# Nanobody substitutions against thiamine diphosphokinase

The target is thiamine diphosphokinase from Alphaproteobacteria.

Target sequence: MSSSTETLFRYDTPVILVGASPVPISETLSALPANWPVLAADGGANALLDLDRRPAMVIGDMDSARGLPDDLPRLALDGQDDTDLQKCLARIETPLLVGLGFLDGRFDHALAAMHALMVLDHQQPVMLVGTHDVVLRLCGDVTFDAEAGSRVSIWPLGTQDFGPSEGLRWQLDGLQMAPGALIGTSNEATGGPVSIRAGAGQGYAVILPRVAMPRLLEAVTPSAV

Starting nanobody (VHH), numbered sequentially along the chain: DVQLVESGGGLVNPGGSLRLSCAASGRTLSNFLTGWFRQAPGKEREFVVAIYRDAILYDAVSLEGRFTISRDNAKNTVYLQINSLRPEDTAVYYCASGRAAGGRITLKAEDYDYWGQGTLVTVSS

Modelled complex:
């Protein structure tokens, strides 16, 4: 019988989570609201501290947490089966989670990040921001502005039906996508609003160049209305 | 010295609501872990909910949705809103404060170094 004393952290605002993989942390944080709490996943704490930034909390396996200040709050996560991102996503409730430092460096990090998005059992958006791309996990319709010619990839996180789309070179209407079947890489924005209508399904990710991050934030941040 | 004073307990009907208060002196609660615990007659003290800075901490397997914690920094006071009260919620409710810095954030009573005297909530049948 496993322990049932699993702590959950609920935030009323979006939350930023920083991992250890390469990413321009200072530049990315400066593009995000300063009042959003910044948390660290394991080695992301060291990356932040090297920049004279203190996370509000460090989450992860504390075996490698050498050199952290004594007054830095920590949540130790037991279990060896889940990745750091997956463990953090299971413990944090927020209207939007923005992850940095989970996509770049090694290809297996990107695969593990997509796996963490696939196994989520909630409907809230998760945005992963890397050096080159931004990945936005969604369970429903989305509308965002995009520059004409921008790459817009649609990656199913399970079986996912789509209705009529707008602002994309290739129509999504009538498609059912799934890993190992149909995927929607390298679609293209026509300029202006991109609208994706999701039918029944387990969710999907949109993947765009990093420069699109502000437009995607507008689409999923509660105060964008 | 640190003091925590609970108030707001009393007798309520099933399905009712109650708001408990925990006023603190000697410690600025916005910088510390503050939690609510309860102890029913003949039972062990159990964790209800806690707040630390911008985060609300709860146990995923218990008390789902009926207990809401909040903090008023200007009054240095933490509140527990209890909705849809049931007879099994009858207990003495304790406010507790602890340090999170440098240590684990846990749901365990031993990680809290200051405790209030408790306030009794009785839910009639």
């Amino acid at each position: 019988m496993s322990s049932s004393t699993e702590t959950l952290f609920r935030y009323d605002t979006p939350v930023i989570l920083v991992g250890a993989s390469p990413v321009p942390i200072s530049e990315t944080l400066s593009a995000l609201p300063a009042n959003w709490p910044v948390l660290a996943a394991d080695g992301g704490a060291n990356a932040l501290l090297d920049l004279d930034r203190r996370p509000a909390m460090v989450i992860g396996d504390m075996d490698s947490a050498r050199g952290l200040p004594d007054d830095l709050p920590r949540l130790a996560l037991d279990g060896q089966d889940d990745t750091d991102l997956q463990k953090c996503l299971a413990r944090i409730e927020t209207p939007l989670l923005v992850g940095l430092g989970f996509l770049d460096g090694r290809f297996d990090h990107a695969l593990a990040a997509m796996h963490a998005l696939m196994v989520l059992d909630h409907q809230q958006p998760v945005m992963l921001v890397g050096t080159h791309d931004v990945v936005l996990r969604l369970c429903g319709d989305v509308t965002f502005d995009a520059e004409a010619g921008s790459r817009v990839s649609i990656w199913p996180l399970g079986t996912q039906d789509f209705g009529p789309s707008e602002g994309l070179r290739w129509q999504l209407d009538g498609l059912q996508m799934a890993p190992g079947a149909l995927i929607g890489t390298s679609n293209e924005a026509t300029g202006g609003p991109v609208s994706i209508r999701a039918g029944a399904g387990q969710g999907y990710a949109v993947i765009l160049p990093r420069v699109a991050m502000p437009r995607l934030l507008e689409a999923v941040t509660p105060s964008a209305v | 010295d640190v003091q925590l004073v609970e108030s707001g307990g009393g007798l309520v009907n099933p399905g009712g609501s109650l708001r408990l208060s925990c006023a603190a002196s000697g410690r600025t609660l916005s910088n510390f872990l503050t939690g609510w615990f309860r102890q029913a007659p003949g039972k062990e003290r159990e964790f209800v909910v806690a707040i630390y800075r911008d985060a609300i901490l709860y146990d995923a397997v218990s008390l789902e949705g009926r207990f809401t914690i909040s903090r008023d920094n200007a009054k240095n006071t933490v509140y527990l809103q209890i909705n849809s009260l049931r007879p099994e919620d009858t207990a003495v409710y304790y406010c507790a404060s602890g340090r999170a810095a440098g240590g684990r954030i846990t749901l365990k009573a031993e990680d809290y170094d200051y405790w209030g005297q408790g306030t009794l909530v009785t839910v009639s049948s």

All structures and binding effects here are computed predictions that only experiments could confirm.

## 1. Y52F/I56V/Y58L/A100L

Under Y52F/I56V/Y58L/A100L, predicted binding to the target is better than at the start. In CDR2, V56 and L58 keep the backbone hydrogen bonds to target R10 and L8, respectively, a strand-like pairing that different side chains can support. Binder L58 still lies against target L8 and R10 but gives up the tyrosine's contact and hydrogen bond with E93. Binder F52 and CDR3 residue L100 meet target P73, as their predecessors do, while binder A101 loses target D71.

These contacts do not explain the gain, and no substitution can be credited alone. This design becomes the template for further substitutions.

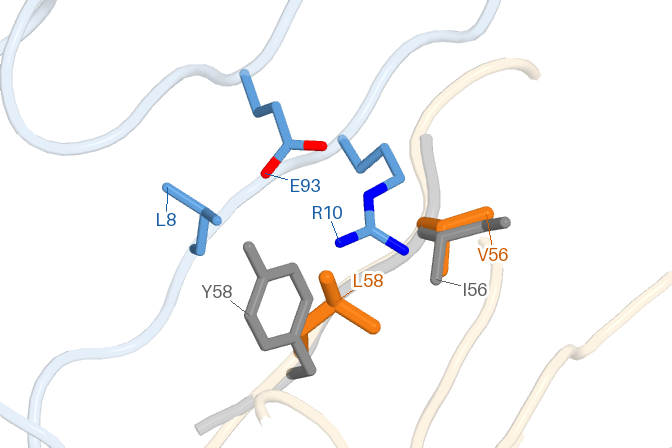
Binder Y58L and I56V beside target L8, R10 and E93, with old side chains gray, new ones orange and target residues blue. Only one of the repeated predictions is pictured each time, with dashes for its possible hydrogen bonds; the text goes by what most predictions agree on, which may be fewer bonds.

## 2. F52L/L57F/L58N/I105L

In silico, the F52L/L57F/L58N/I105L variant's affinity declines steeply relative to the template. The variant cannot be placed reliably on the target, so its contacts are unknown. In the template, all four positions make nonpolar contacts: F52 with target P73, L57 with target F9, L58 with target L8 and R10, and CDR3 residue I105 with target F9 and M57. A polar asparagine beside target L8 may be costly, but its effect cannot be separated from the others. The template stays.

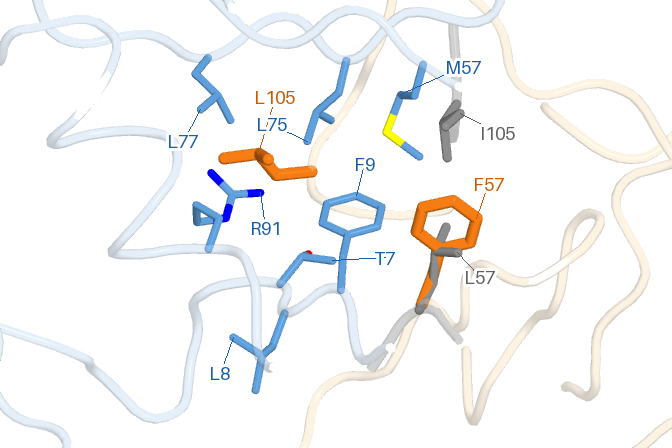
Binder I105L and L57F laid onto the template's pose, near target T7, L8, F9 and M57.

## 3. L58D/G102D

Judged against the template, the L58D/G102D variant's predicted hold on the target is far looser. No dependable bound arrangement emerges. The template's L58 covers target L8 and R10, while its G102, in CDR3, grazes target D70 and R74. Aspartate at 58 plausibly puts charge where a nonpolar surface fits better, and aspartate at 102 could repel target D70 or restrict the loop. Neither is kept.

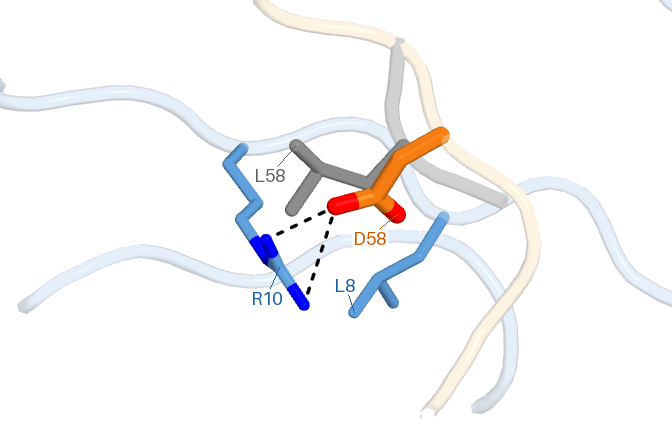
Binder L58D beside target L8 and R10.

## 4. L57Y/R104W

Under L57Y/R104W, modelled binding to the target is much worse. The template's L57 rests on target F9, and its CDR3 residue R104 only brushes target R74 and A76. The variant's placement is too uncertain to assign new contacts. Both substitutions introduce large, rigid rings that may be hard to accommodate, though either could be responsible. The template is unchanged.

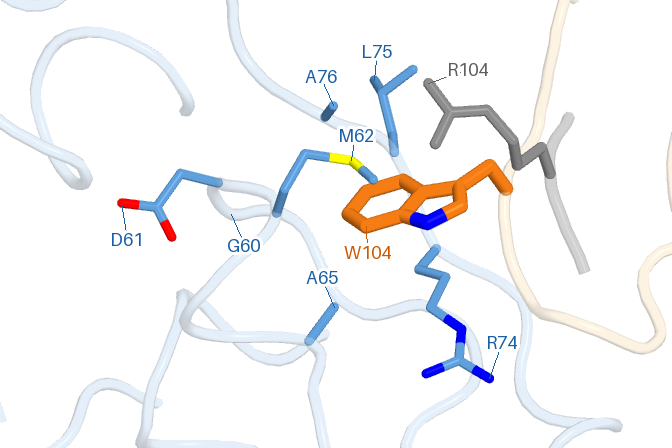
Binder R104W near target M62, R74, L75 and A76.

## 5. L100Y/I105E

The L100Y/I105E variant's computed affinity falls far below the template's. There is no trustworthy model of the new interface. In the template, L100 touches target P73, while I105 sits against target F9 and M57 and shares a backbone hydrogen bond with target R74. Burying glutamate in that hydrophobic patch is a likely penalty, although the tyrosine may contribute. Both substitutions are dropped.

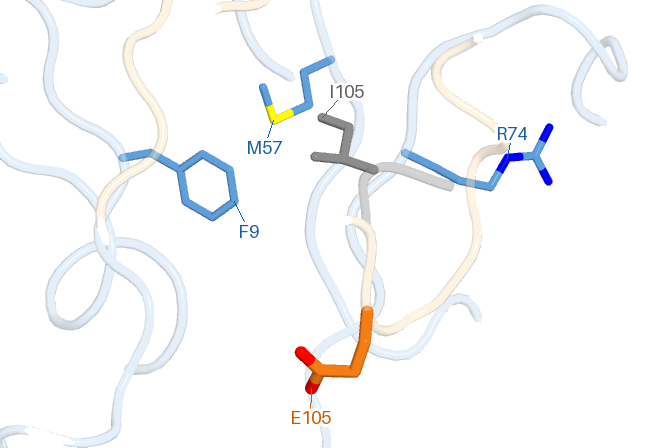
Binder I105E laid onto the template's pose, with target F9, M57 and R74.

## 6. A55Y

Compared with the template, the A55Y variant is predicted to hold the target far more loosely. Binder A55, in CDR2, sets its methyl group against target Y11, and with tyrosine there the binder finds no convincing position. Since this substitution stands alone, the loss belongs to it. The likely reason is that the site has too little room for an aromatic ring. Alanine stays.

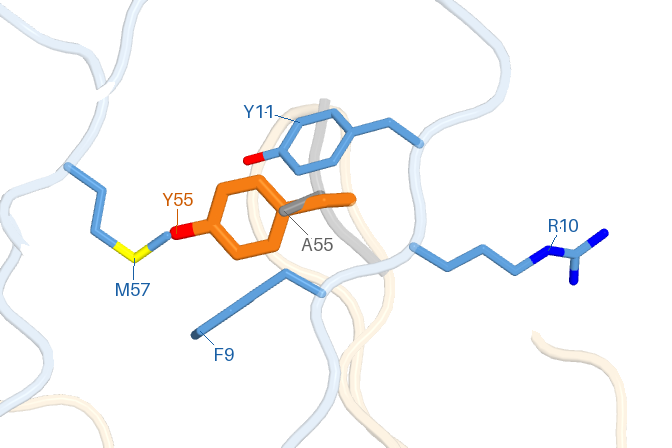
Binder A55Y among target F9, R10, Y11 and M57.

## 7. R104L

Under R104L, binding to the target is expected to be better. Where the arginine only skims target R74 and A76, leucine settles against target M62 and R74. Neighbouring binder I105 also gains packing against target R74. Leucine plausibly suits the methionine and the aliphatic stem of the target's arginine, and it removes a positive charge from beside another. This design becomes the template.

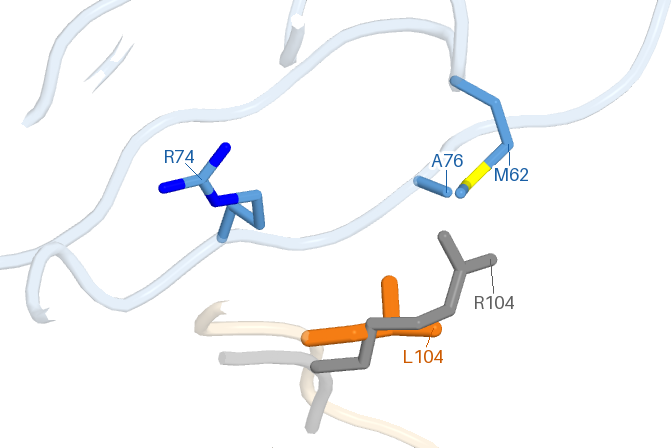
Binder R104L beside target M62, R74 and A76.

## 8. L104W

In silico, the L104W variant's affinity drops sharply relative to the template. Tryptophan retains the contacts with target M62 and R74 and extends to L75 and A76, but binder I105 loses its packing against target R74. The larger ring may gain its reach by disturbing the fit of its neighbour, so touching more of the target need not help. Leucine is retained.

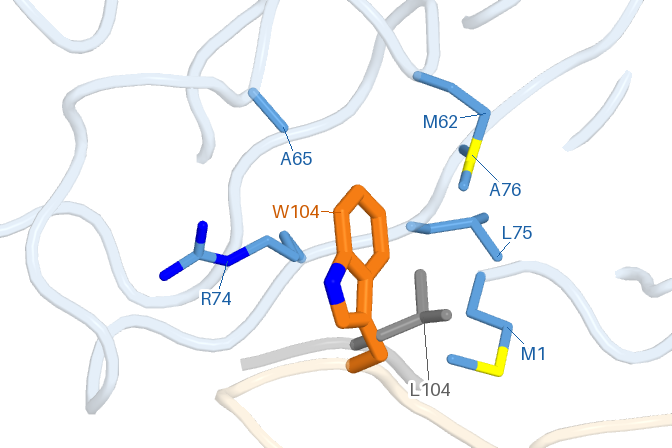
Binder L104W near target M62, R74, L75 and A76.

## 9. R53H

Judged against the template, the R53H variant's modelled hold is neither appreciably firmer nor looser. Binder R53, in CDR2, donates a hydrogen bond to the backbone of target A56, which the shorter histidine scarcely reaches. That bond seems to add little, perhaps because water is a comparable partner. The template keeps R53.

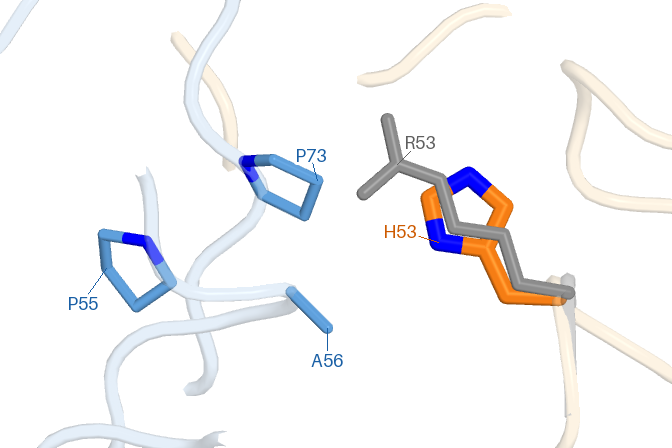
Binder R53H beside target P55, A56 and P73.

## 10. G102W/L104W

Under G102W/L104W, predicted binding is much worse. The template's G102 hydrogen-bonds through its backbone to target R74, and its L104 lies against target M62 and R74. The variant has no well-defined binding mode. L104W alone is already damaging in design 8, so this result says little about whether position 102 tolerates bulk. Neither substitution is carried forward.

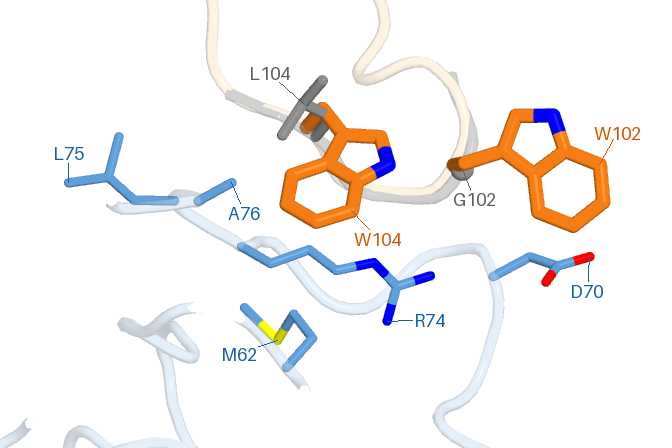
Binder L104W and G102W near target M62, D70, R74, L75 and A76.

## 11. L57P/I105L

The L57P/I105L variant's computed affinity declines greatly relative to the template. Its bound position is unresolved, leaving the fate of the template's contacts unknown: L57 with target F9, and I105 with target F9, M57, P73 and R74. Binder position 57 lies between V56 and L58, whose backbones pair with the target strand. Proline, with its constrained backbone, could distort that segment. I105L is chemically milder, but this design does not separate the two. The template stays.

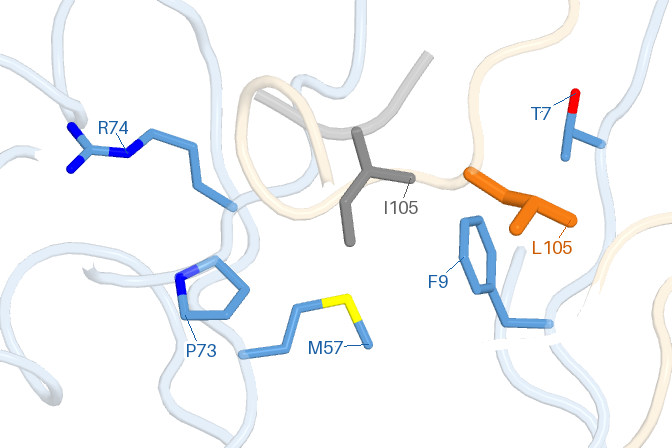
Binder I105L laid onto the template's pose, with target T7, F9, M57, P73 and R74.

## 12. F52R/R53L

Against the template, the F52R/R53L variant's expected hold on the target is far looser. No reliable complex is obtained. The substitutions remove the ring resting on target P73 and the side chain bonded to target A56. Because design 9 loses that hydrogen bond with little effect, exchanging phenylalanine for a charged residue is the likelier cause, although leucine at 53 is untested alone. Both are discarded.

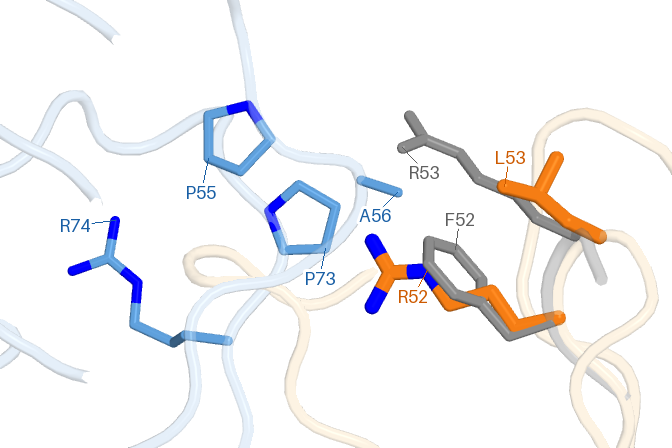
Binder F52R and R53L laid onto the template's pose, near target P55, A56, P73 and R74.

## 13. F32D/R99D

Under F32D/R99D, computed binding to the target is better. Neither binder position, 32 in CDR1 or 99 in CDR3, makes a persistent target contact before or after, so contacts do not explain the gain. The pair makes the binder more negative and might influence loop conformation, but that is conjecture. Both substitutions enter the template.

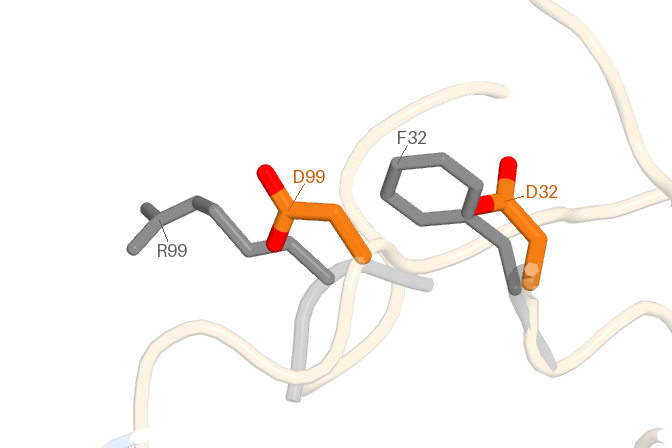
Binder F32D and R99D, with no target residue close enough to be drawn.

## 14. F52G/L57F

In silico, the F52G/L57F variant's affinity declines relative to the template. Glycine at 52 gives up target P73, while binder F57 keeps target F9 and adds T7. CDR3 contacts shift too: binder L104 gains target A76, but L100 loses target P73, I105 loses target F9, and G103 loses its backbone hydrogen bond with target D70. The new contacts apparently fail to offset those lost. The template is unchanged.

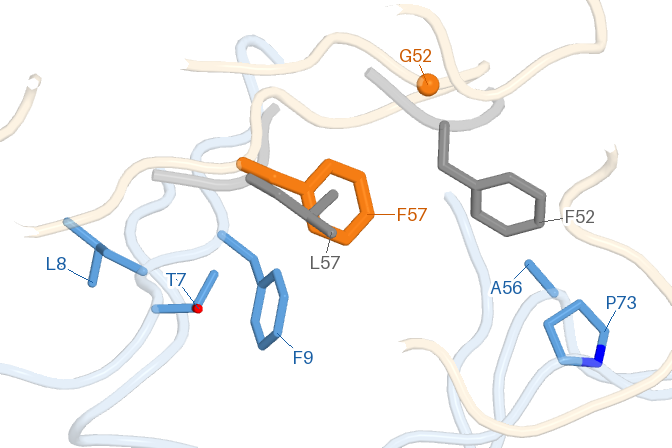
Binder L57F and F52G with target T7, L8, F9, A56 and P73.

## 15. F52G

Judged against the template, the F52G variant's predicted hold is looser. Binder position 52 again leaves target P73, and binder G103 again loses its bond to target D70, although binder A55 gains target F9 and L57 gains target T7. F52G therefore suffices for a decline without L57F. The ring may both cover the proline and help position CDR3. Phenylalanine stays.

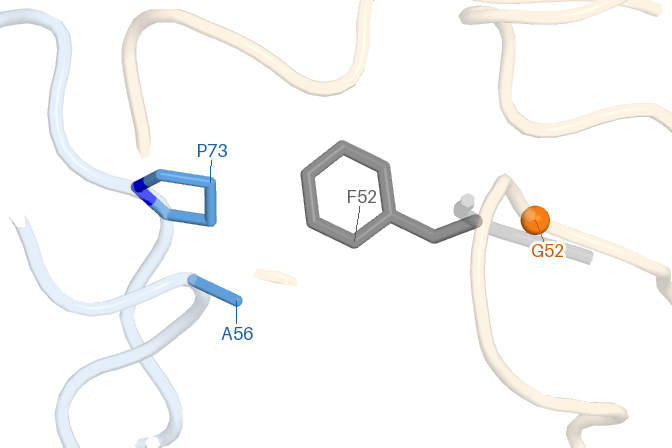
Binder F52G beside target A56 and P73.

## 16. L57M/I105L

Under L57M/I105L, modelled binding to the target is better. Binder M57 keeps target F9 and also reaches T7. Binder L105 preserves the isoleucine's contacts with target F9, M57, P73 and R74, including the backbone hydrogen bond to R74. Elsewhere, binder F52 gains target M57, A55 gains target F9, and framework residue A60 forms a backbone hydrogen bond with target E6, while binder L100 loses target P73.

Flexible methionine may let CDR2 settle along the target strand, though the credit cannot be divided. Leucine's acceptance at 105 here points toward proline as the problem in design 11. Both substitutions are kept.

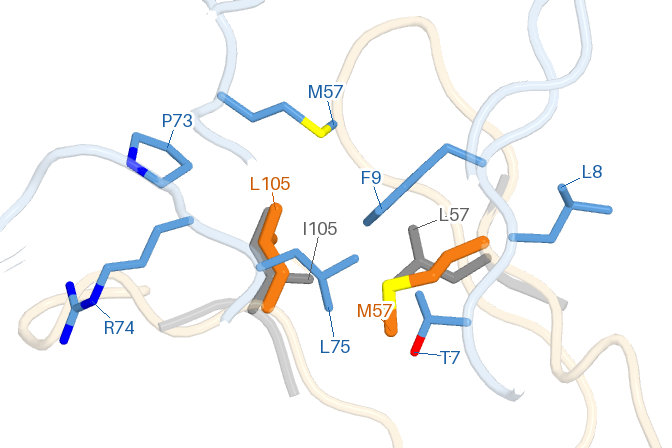
Binder I105L and L57M with target T7, F9, M57, P73 and R74.

## The resulting design and what the target wants

Design 16 is the best overall, with a confidently modelled interface and predicted binding far better than the start. It carries F32D/Y52F/I56V/L57M/Y58L/R99D/A100L/R104L/I105L.

Final sequence: DVQLVESGGGLVNPGGSLRLSCAASGRTLSNDLTGWFRQAPGKEREFVVAIFRDAVMLDAVSLEGRFTISRDNAKNTVYLQINSLRPEDTAVYYCASGDLAGGLLTLKAEDYDYWGQGTLVTVSS

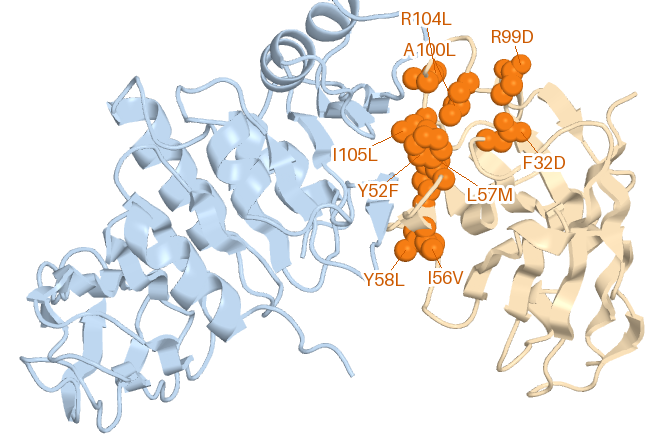
The whole final complex, with the target pale blue, the binder pale orange and side chains that differ from the start shown as orange spheres.

The predictions favor a binder that pairs backbone to backbone with two stretches of the target. Binder V56, L58 and A60 run along target R10, L8 and E6, while CDR3 residues G102, G103 and L105 engage target R74, with G103 also reaching target D70.

Around this pairing they favor nonpolar side chains of matched size: phenylalanine at 52 against target P73 and M57, small alanine at 55 beside target F9 and Y11, methionine at 57 over target T7 and F9, and leucine at 58 against target L8 and R10. Leucine or isoleucine at 105 suits the patch around target F9 and M57. Leucine is preferred to arginine or tryptophan at 104, although it is not among the final model's main contacts. Position 53 accepts histidine as well as arginine, and the aspartate pair at 32 and 99 helps for reasons the contacts leave open.

The predictions argue most directly against bulky rings at 55 and 104 and against glycine at 52. With less certainty, since these come only in combination, they also disfavor proline at 57 and charged side chains at 52, 58 and 105.